User: The binder covers the N-terminal strand and nearby loops of its target, a 2Fe-2S ferredoxin-type domain-containing protein from Zymoseptoria tritici.

Target sequence: MLDIEDTGTAQVLFKTSNITATWLATEDLSLLELAEKAGLKPLHGCRSAMCGTCEVKVLKGQVYGPEGDKPQGILICQSRPATTEIELEL

Starting binder: QSLHDRLRWAGQNLSGDLRFLMLAAHSDDRFVMMFRDRERPGNRLAVNLERRGGRWIARLFHMPDKSASPAERADWRRRARRSIRIIVESALAQ

Backbone model:
């Protein structure tokens, strides 16, 4: 038996800063935008995943978006949660 | 045939309005699938499929095209939900 939920939220912990933010699907913020909304100043450049400056390690959970060059690295300027709980090394 | 193999086949072959991008198996009970809308490629979808207490739950994370109107976003949600039900129920039925 399958239940389908249009999940509207994810909890995102920015582990280095120890800040938690709630991602809302209806706002559709990138993880970079979510971090900025939470008061962080993440590194970024082009915001289009071309320069790689926004690469951040995913410590827990999964994200939908372009992978960076490093293991578990994702480009937060173009990424969204794919699980309800996310931890980022930021 | 493993559920992983059945989900991949269903995602590739029963996707309807969706373009299958990837499947990751995190355990026998937890999968992430990713799709893009064939009609409007800026619409994206991640699906977290997880077994909880003898039931399967598919959590859909819709990422609409930034230029999509509210009506176009609602349409994307409906088409995505319908396609995912077909894909996942077909894989689970075996």
């Amino acid at each position: 038996m399958l239940d389908i939920e249009d999940t509207g939220t994810a909890q995102v912990l920015f582990k280095t800063s120890n800040i938690t933010a709630t991602w809302l699907a209806t706002e559709d913020l990138s993880l970079l935008e979510l971090a900025e909304k939470a008061g962080l100043k993440p590194l970024h450049g082009c915001r289009s995943a071309m320069c790689g400056t926004c690469e951040v390690k995913v410590l827990k959970g999964q994200v939908y978006g372009p992978e960076g060059d490093k293991p578990q690295g994702i480009l937060i300027c173009q990424s969204r949660p794919a699980t309800t709980e996310i931890e980022l090394e930021l | 045939q493993s559920l992983h193999d059945r989900l991949r086949w269903a995602g590739q072959n029963l996707s309807g309005d969706l373009r299958f991008l990837m499947l990751a198996a995190h355990s026998d009970d937890r999968f992430v699938m990713m799709f893009r809308d064939r009609e409007r490629p800026g619409n994206r979808l991640a699906v977290n499929l997880e077994r909880r207490g003898g039931r399967w739950i598919a959590r859909l994370f819709h990422m609409p095209d930034k230029s999509a109107s509210p009506a176009e976003r609602a349409d994307w949600r409906r088409r995505a939900r319908r396609s995912i039900r077909i894909i996942v129920e077909s894989a689970l039925a075996q």

How do they meet?

Expert: The binder's fourth strand pairs, backbone to backbone, with the target's Met1 to Thr7. Its second helix lies over target Leu2 and Ile4, while its sheet covers target Gln62, Tyr64, Ala82 and Thr83. All structures here are computed, and each change in binding is a model's estimate, not a measurement.

User: What does I57T/F61R do?

Expert: It is strongly disfavored by the calculation. In the binder's fourth strand, Ile57 rests against target Glu5, and Phe61 against target Thr7, Ala82, Thr83 and Thr84. Arginine may be costly to bury there, but no reliable complex emerges and neither mutation is isolated. The starting binder remains the current lead.

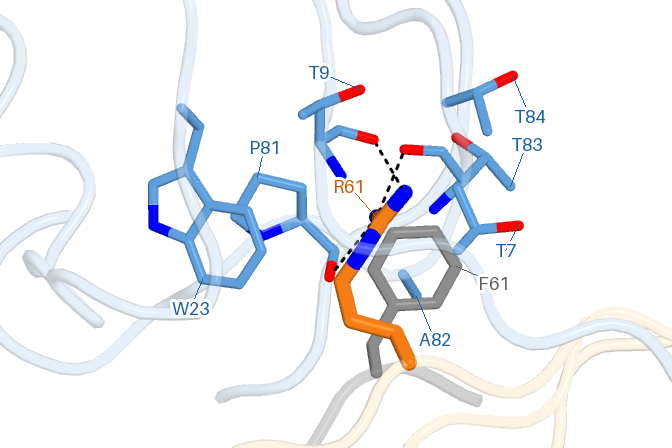
F61R near target Thr7, Ala82 and Thr83, with the old side chain gray, the new one orange and target residues blue. Here and below, any dashes link polar atoms that lie close in one sampled model; a bond that most other predictions lack is treated as absent in the text.

User: And R30Q/L60F/R81Q/L92N?

Expert: This design is predicted to impair binding, and is dropped. Binder Leu60 and Arg81 originally touch target Ile4, with Arg81 also forming a salt bridge to target Asp6; binder Arg30 and Leu92 only graze the target. Losing that charge pair could matter, though the new complex is too uncertain to say.

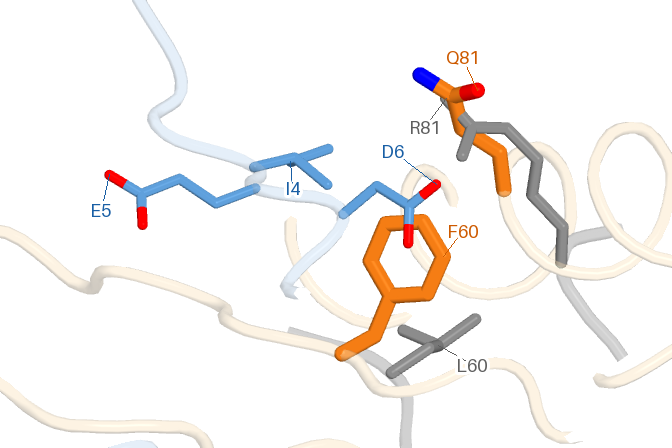
L60F and R81Q beside target Ile4, Glu5 and Asp6.

User: What about H26E/F35Y/N48Q/L60N?

Expert: The combination is computed to be favorable and becomes the current lead. The binder's Glu26 hydrogen-bonds to target Gln62, which histidine merely touched. Its longer Gln48 settles against target Thr83, and its Tyr35 brushes target Tyr64. Binder Asn60 gives up leucine's contact with target Ile4 but preserves the strand pairing. Any of these could contribute.

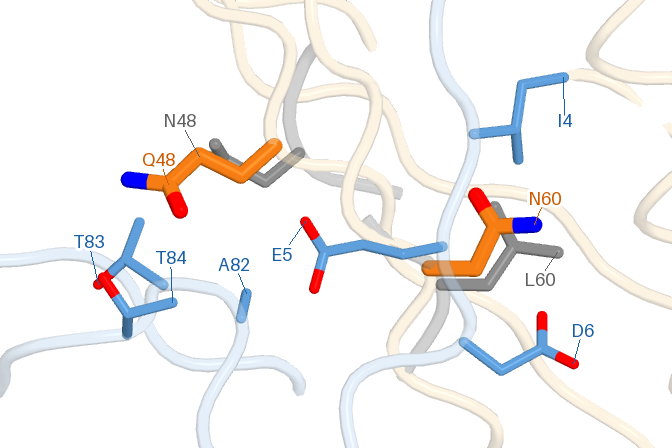
L60N and N48Q with target Ile4, Glu5, Asp6 and Thr83.

User: How does D37E/F61I fare?

Expert: It is predicted to strengthen binding, so both mutations join the current lead. Binder position 37 stays off the interface. In this model, binder Ile61 retains target Thr7, Ala82 and Thr83, trading Pro81 and Thr84 for Trp23. A branched, strand-friendly side chain may fit better than a ring, although its effect is not isolated.

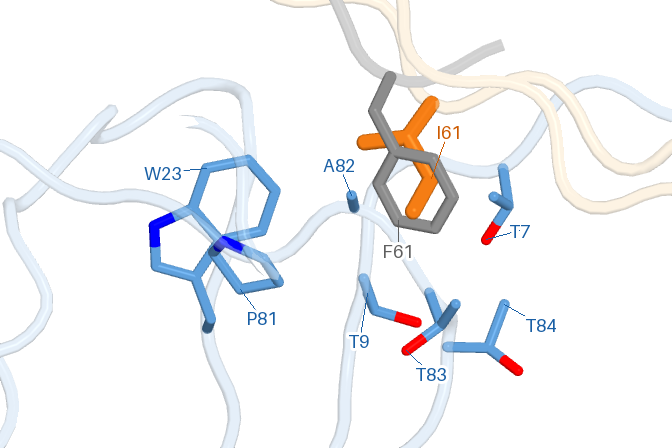
F61I among target Thr7, Trp23, Ala82 and Thr83.

User: What happens with F20L?

Expert: The calculation favors it, and the current lead takes it on. Neither side chain at this first-strand position steadily touches the target. Elsewhere, binder Met22 gains contact with target Tyr64 and binder Asn60 hydrogen-bonds to target Asp6, while binder Tyr35 and Arg44 let go of Tyr64. The sheet may be settling differently.

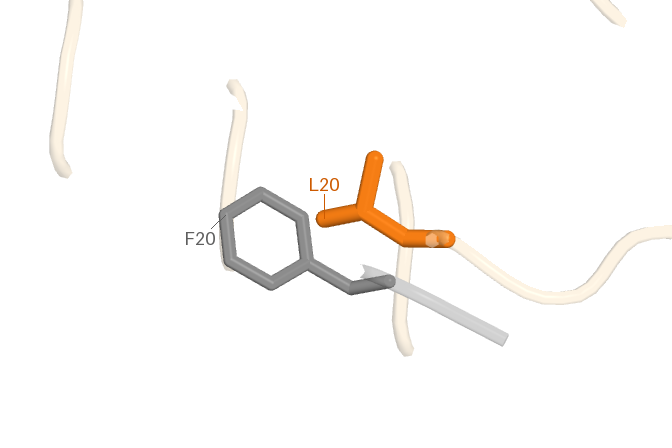
F20L, with no target residue near enough to draw.

User: And L23V, in the same strand?

Expert: Binding is predicted to weaken sharply, so leucine stays. Neither residue contacts the target steadily, yet binder Arg77 loses its salt bridge to target Asp6. Perhaps the shorter valine supports the binder's fold less well.

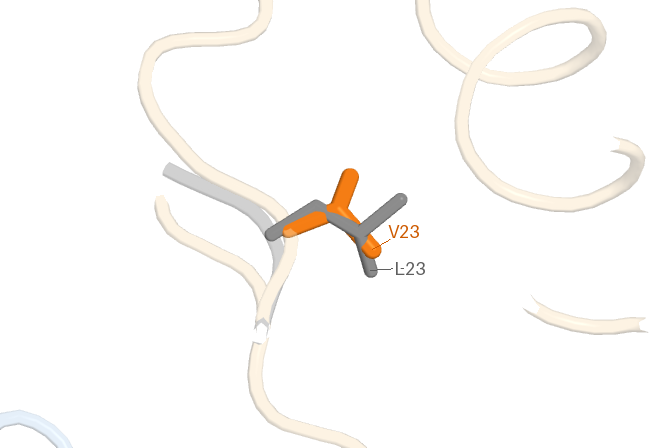
L23V, with no target residue in range.

User: What of Q1P/L21V?

Expert: The pair is computed to be highly unfavorable and is set aside. The binder's first residue is off the interface. Its Val21 still meets target Tyr64, as leucine did, but neighboring Met22 loses that ring. A shorter side chain might shift the sheet.

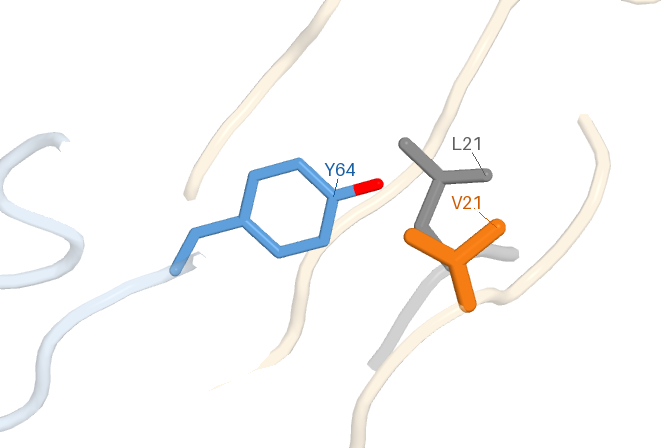
L21V next to target Tyr64.

User: Does H4K change anything?

Expert: Predicted binding is essentially unchanged, as is the current lead. Neither histidine nor lysine engages the target from this spot in the binder's first helix.

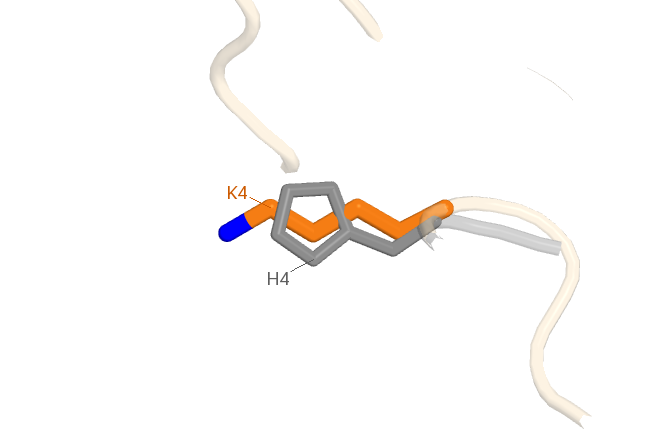
H4K, without any nearby target residue.

User: What does V32Y do?

Expert: The calculation heavily disfavors it, so valine stays. Val32, in the binder's second strand, nestles against target Gln62, Ala82 and Thr83. Tyrosine loses Ala82, and binder Glu26 loses its hydrogen bond to Gln62, suggesting that the ring crowds a tight space.

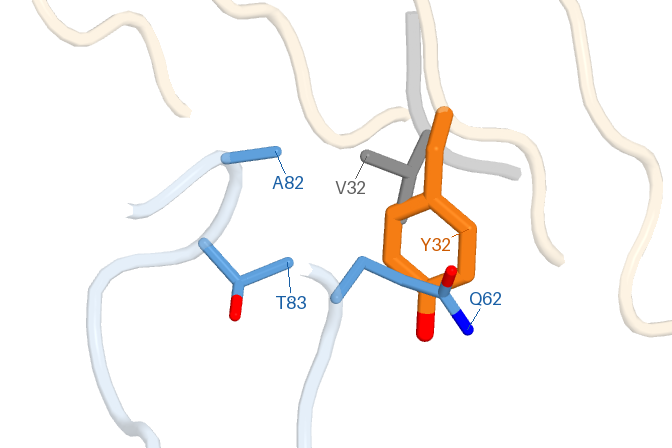
V32Y with target Gln62, Ala82 and Thr83.

User: And Q1P/H4K together?

Expert: The pair is computed to be about neutral and is not kept. Neither binder position holds the target before or after. Proline's apparent harmlessness points toward L21V as the problem in Q1P/L21V.

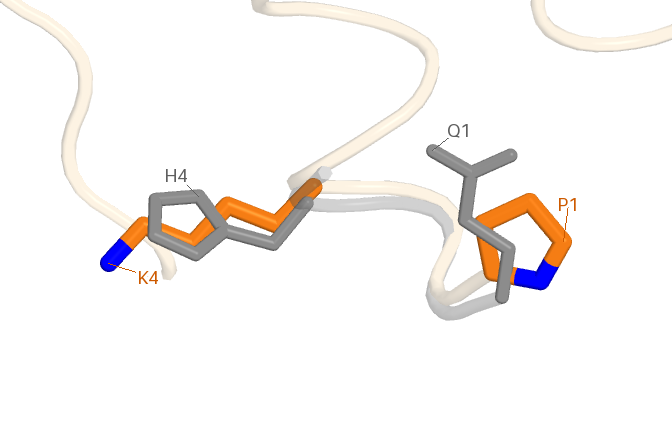
Q1P and H4K, with no target residue close by.

User: How about V32Q?

Expert: It is predicted to impair binding severely and is discarded. Like tyrosine, glutamine keeps target Gln62 and Thr83 but loses Ala82, and binder Glu26 again separates from Gln62. Both replacements are larger and more polar, so the site seems to prefer something compact and nonpolar.

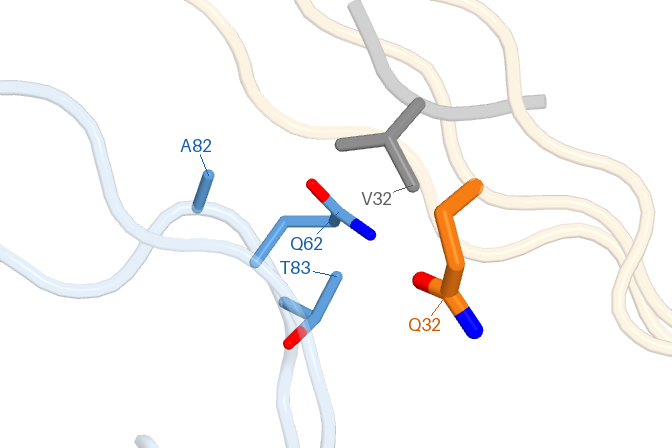
V32Q against target Gln62, Ala82 and Thr83.

User: What comes of I57T/N60L?

Expert: The calculation finds little difference, and the current lead stands. Binder Thr57 still touches target Glu5 and adds Asp3. Binder Leu60 exchanges asparagine's hydrogen bond to target Asp6 for nonpolar contact with Ile4, possibly an even trade. Tolerance of threonine here makes F61R the likelier culprit in I57T/F61R.

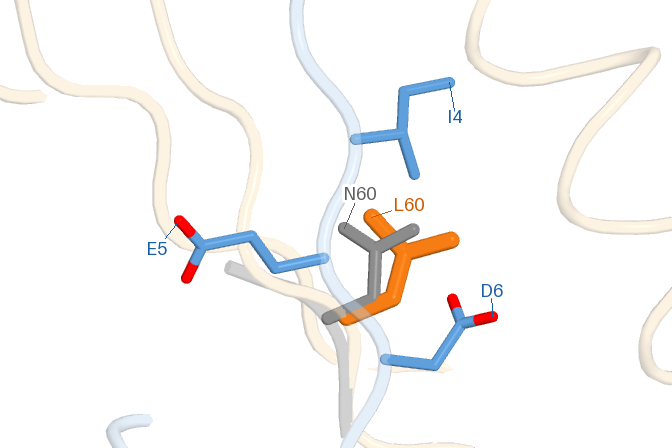
N60L alongside target Ile4, Glu5 and Asp6.

User: And Q1P/L23V?

Expert: This design is strongly disfavored by the calculation and goes no further. Neither position has steady target contacts, but binder Met22 loses target Tyr64 and binder Met63 loses target Ala25. L23V alone fares similarly, so it probably accounts for the result, through an indirect route.

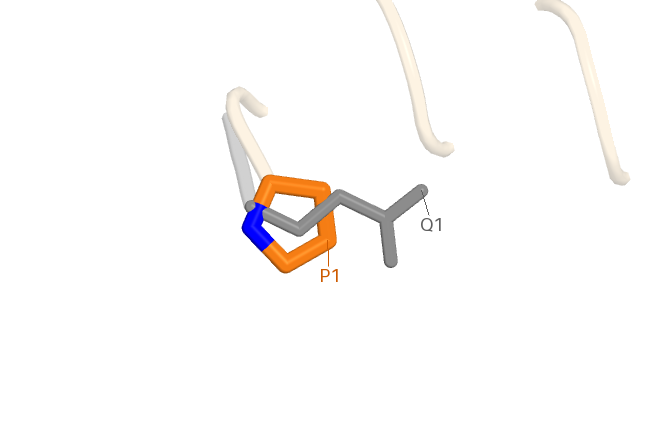
Q1P, with no target residue near enough to show.

User: What about Q48L/H62Y?

Expert: A large weakening of binding is predicted, so neither mutation stays. Binder Leu48 touches target Thr83, as glutamine did. Binder Tyr62 keeps histidine's hydrogen bond to target Asp6 but loses the backbone pairing with Thr7, while binder Asn60 and Arg77 release Asp6. The bigger ring may disturb this polar cluster, though Q48L could share responsibility.

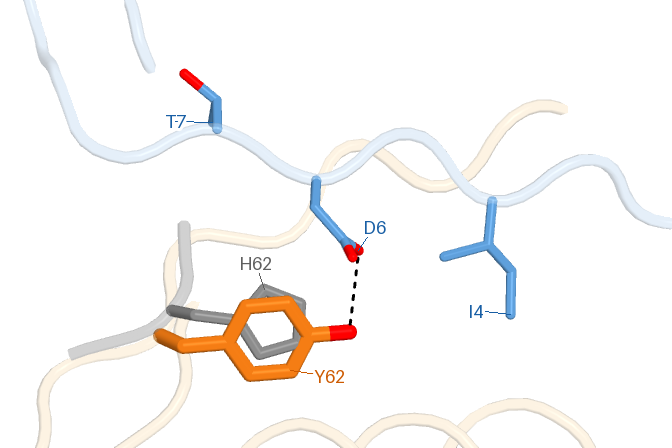
H62Y near target Ile4, Asp6 and Thr7.

User: How does L21V/N60L do?

Expert: It is computed to be very unfavorable, leaving the current lead in place. Binder Val21 still touches target Tyr64, and binder Leu60 again swaps target Asp6 for Ile4. Since N60L is tolerated alongside I57T, suspicion returns to L21V, although its own contact does not explain the drop.

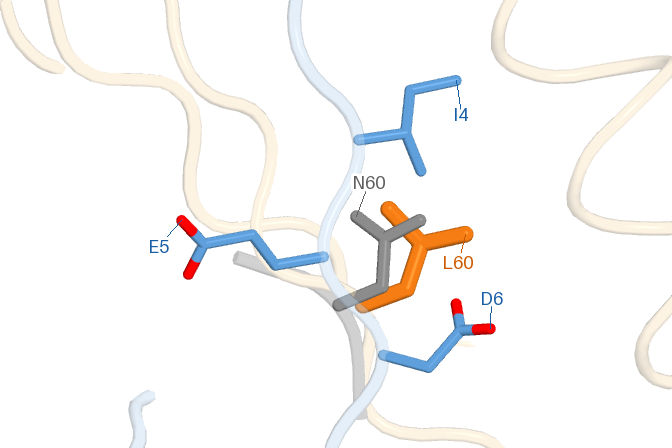
N60L with target Ile4, Glu5 and Asp6.

User: And R55V/R59K?

Expert: Predicted binding hardly moves, and the pair is not adopted. These arginines in the binder's fourth strand form salt bridges with target Asp3 and Glu5, respectively; their replacements only skim those residues. The bridges seem dispensable, perhaps because water competes for the charges.

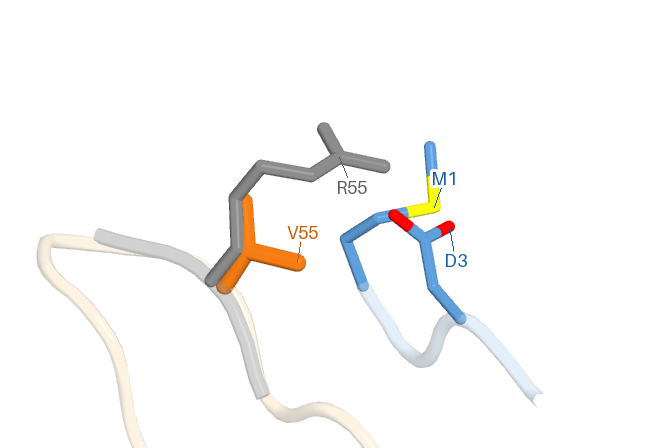
R55V beside target Met1 and Asp3.

User: What does L21D/R73K do?

Expert: It is predicted to weaken binding greatly and is not kept. Binder Asp21 hydrogen-bonds to target Tyr64 in place of leucine's nonpolar contact, and binder Met22 loses that ring. In the binder's second helix, Lys73 drops arginine's contact with target Thr26. Either mutation could matter, but like valine, aspartate may lack leucine's nonpolar reach.

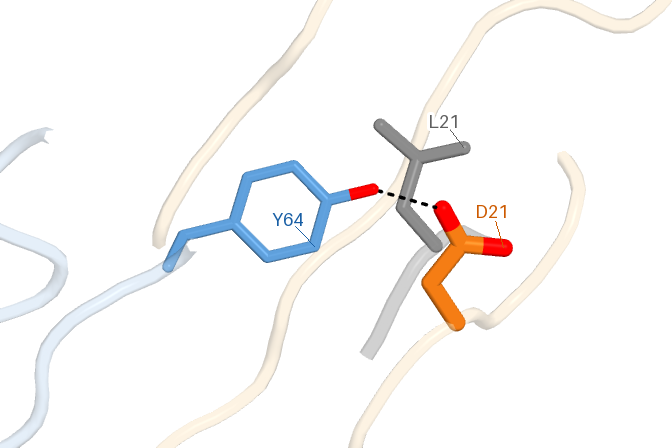
L21D facing target Tyr64.

User: Which design is best overall?

Expert: The one carrying F20L/H26E/F35Y/D37E/N48Q/L60N/F61I. It is predicted to bind far better than the starting binder, with a confidently modelled interface.

Its sequence: QSLHDRLRWAGQNLSGDLRLLMLAAESDDRFVMMYRERERPGNRLAVQLERRGGRWIARNIHMPDKSASPAERADWRRRARRSIRIIVESALAQ

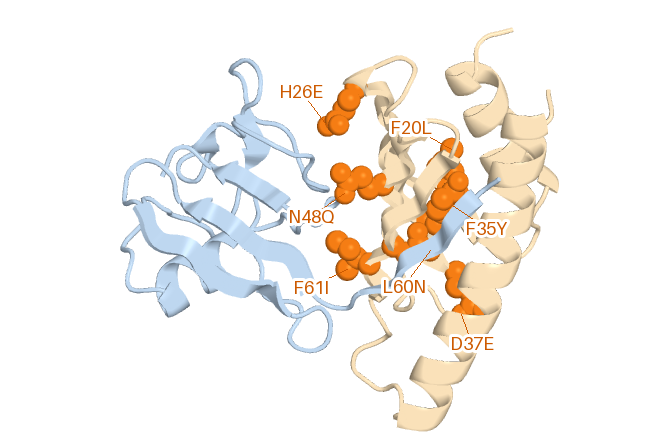
The whole final complex, with the target pale blue, the binder pale orange and side chains that differ from the start as orange spheres.

User: So what does this target want from a binder?

Expert: The predictions favor a strand, binder residues 56 to 62, paired with the target's N-terminal backbone. Along it, nonpolar Ile61 suits the patch around target Thr7 and Thr83, while position 60 appears to accept asparagine or leucine. Target Asp6 is met by binder Asn60, His62, Arg77 and Arg81, and target Leu2 and Ile4 by the second helix.

On the sheet, the calculation favors compact Val32 against target Gln62, Ala82 and Thr83, and Leu21 against target Tyr64. The best design also offers polar Glu26 to target Gln62 and Gln48 to target Thr83. Away from the interface, leucine is preferred at binder positions 20 and 23.

The predictions argue against large or polar side chains at binder position 32 and valine at 23. Less certainly, since they come with other mutations, they disfavor valine or aspartate at 21, arginine at 61 and tyrosine at 62. Binder positions 1, 4, 55, 57 and 59 look more forgiving.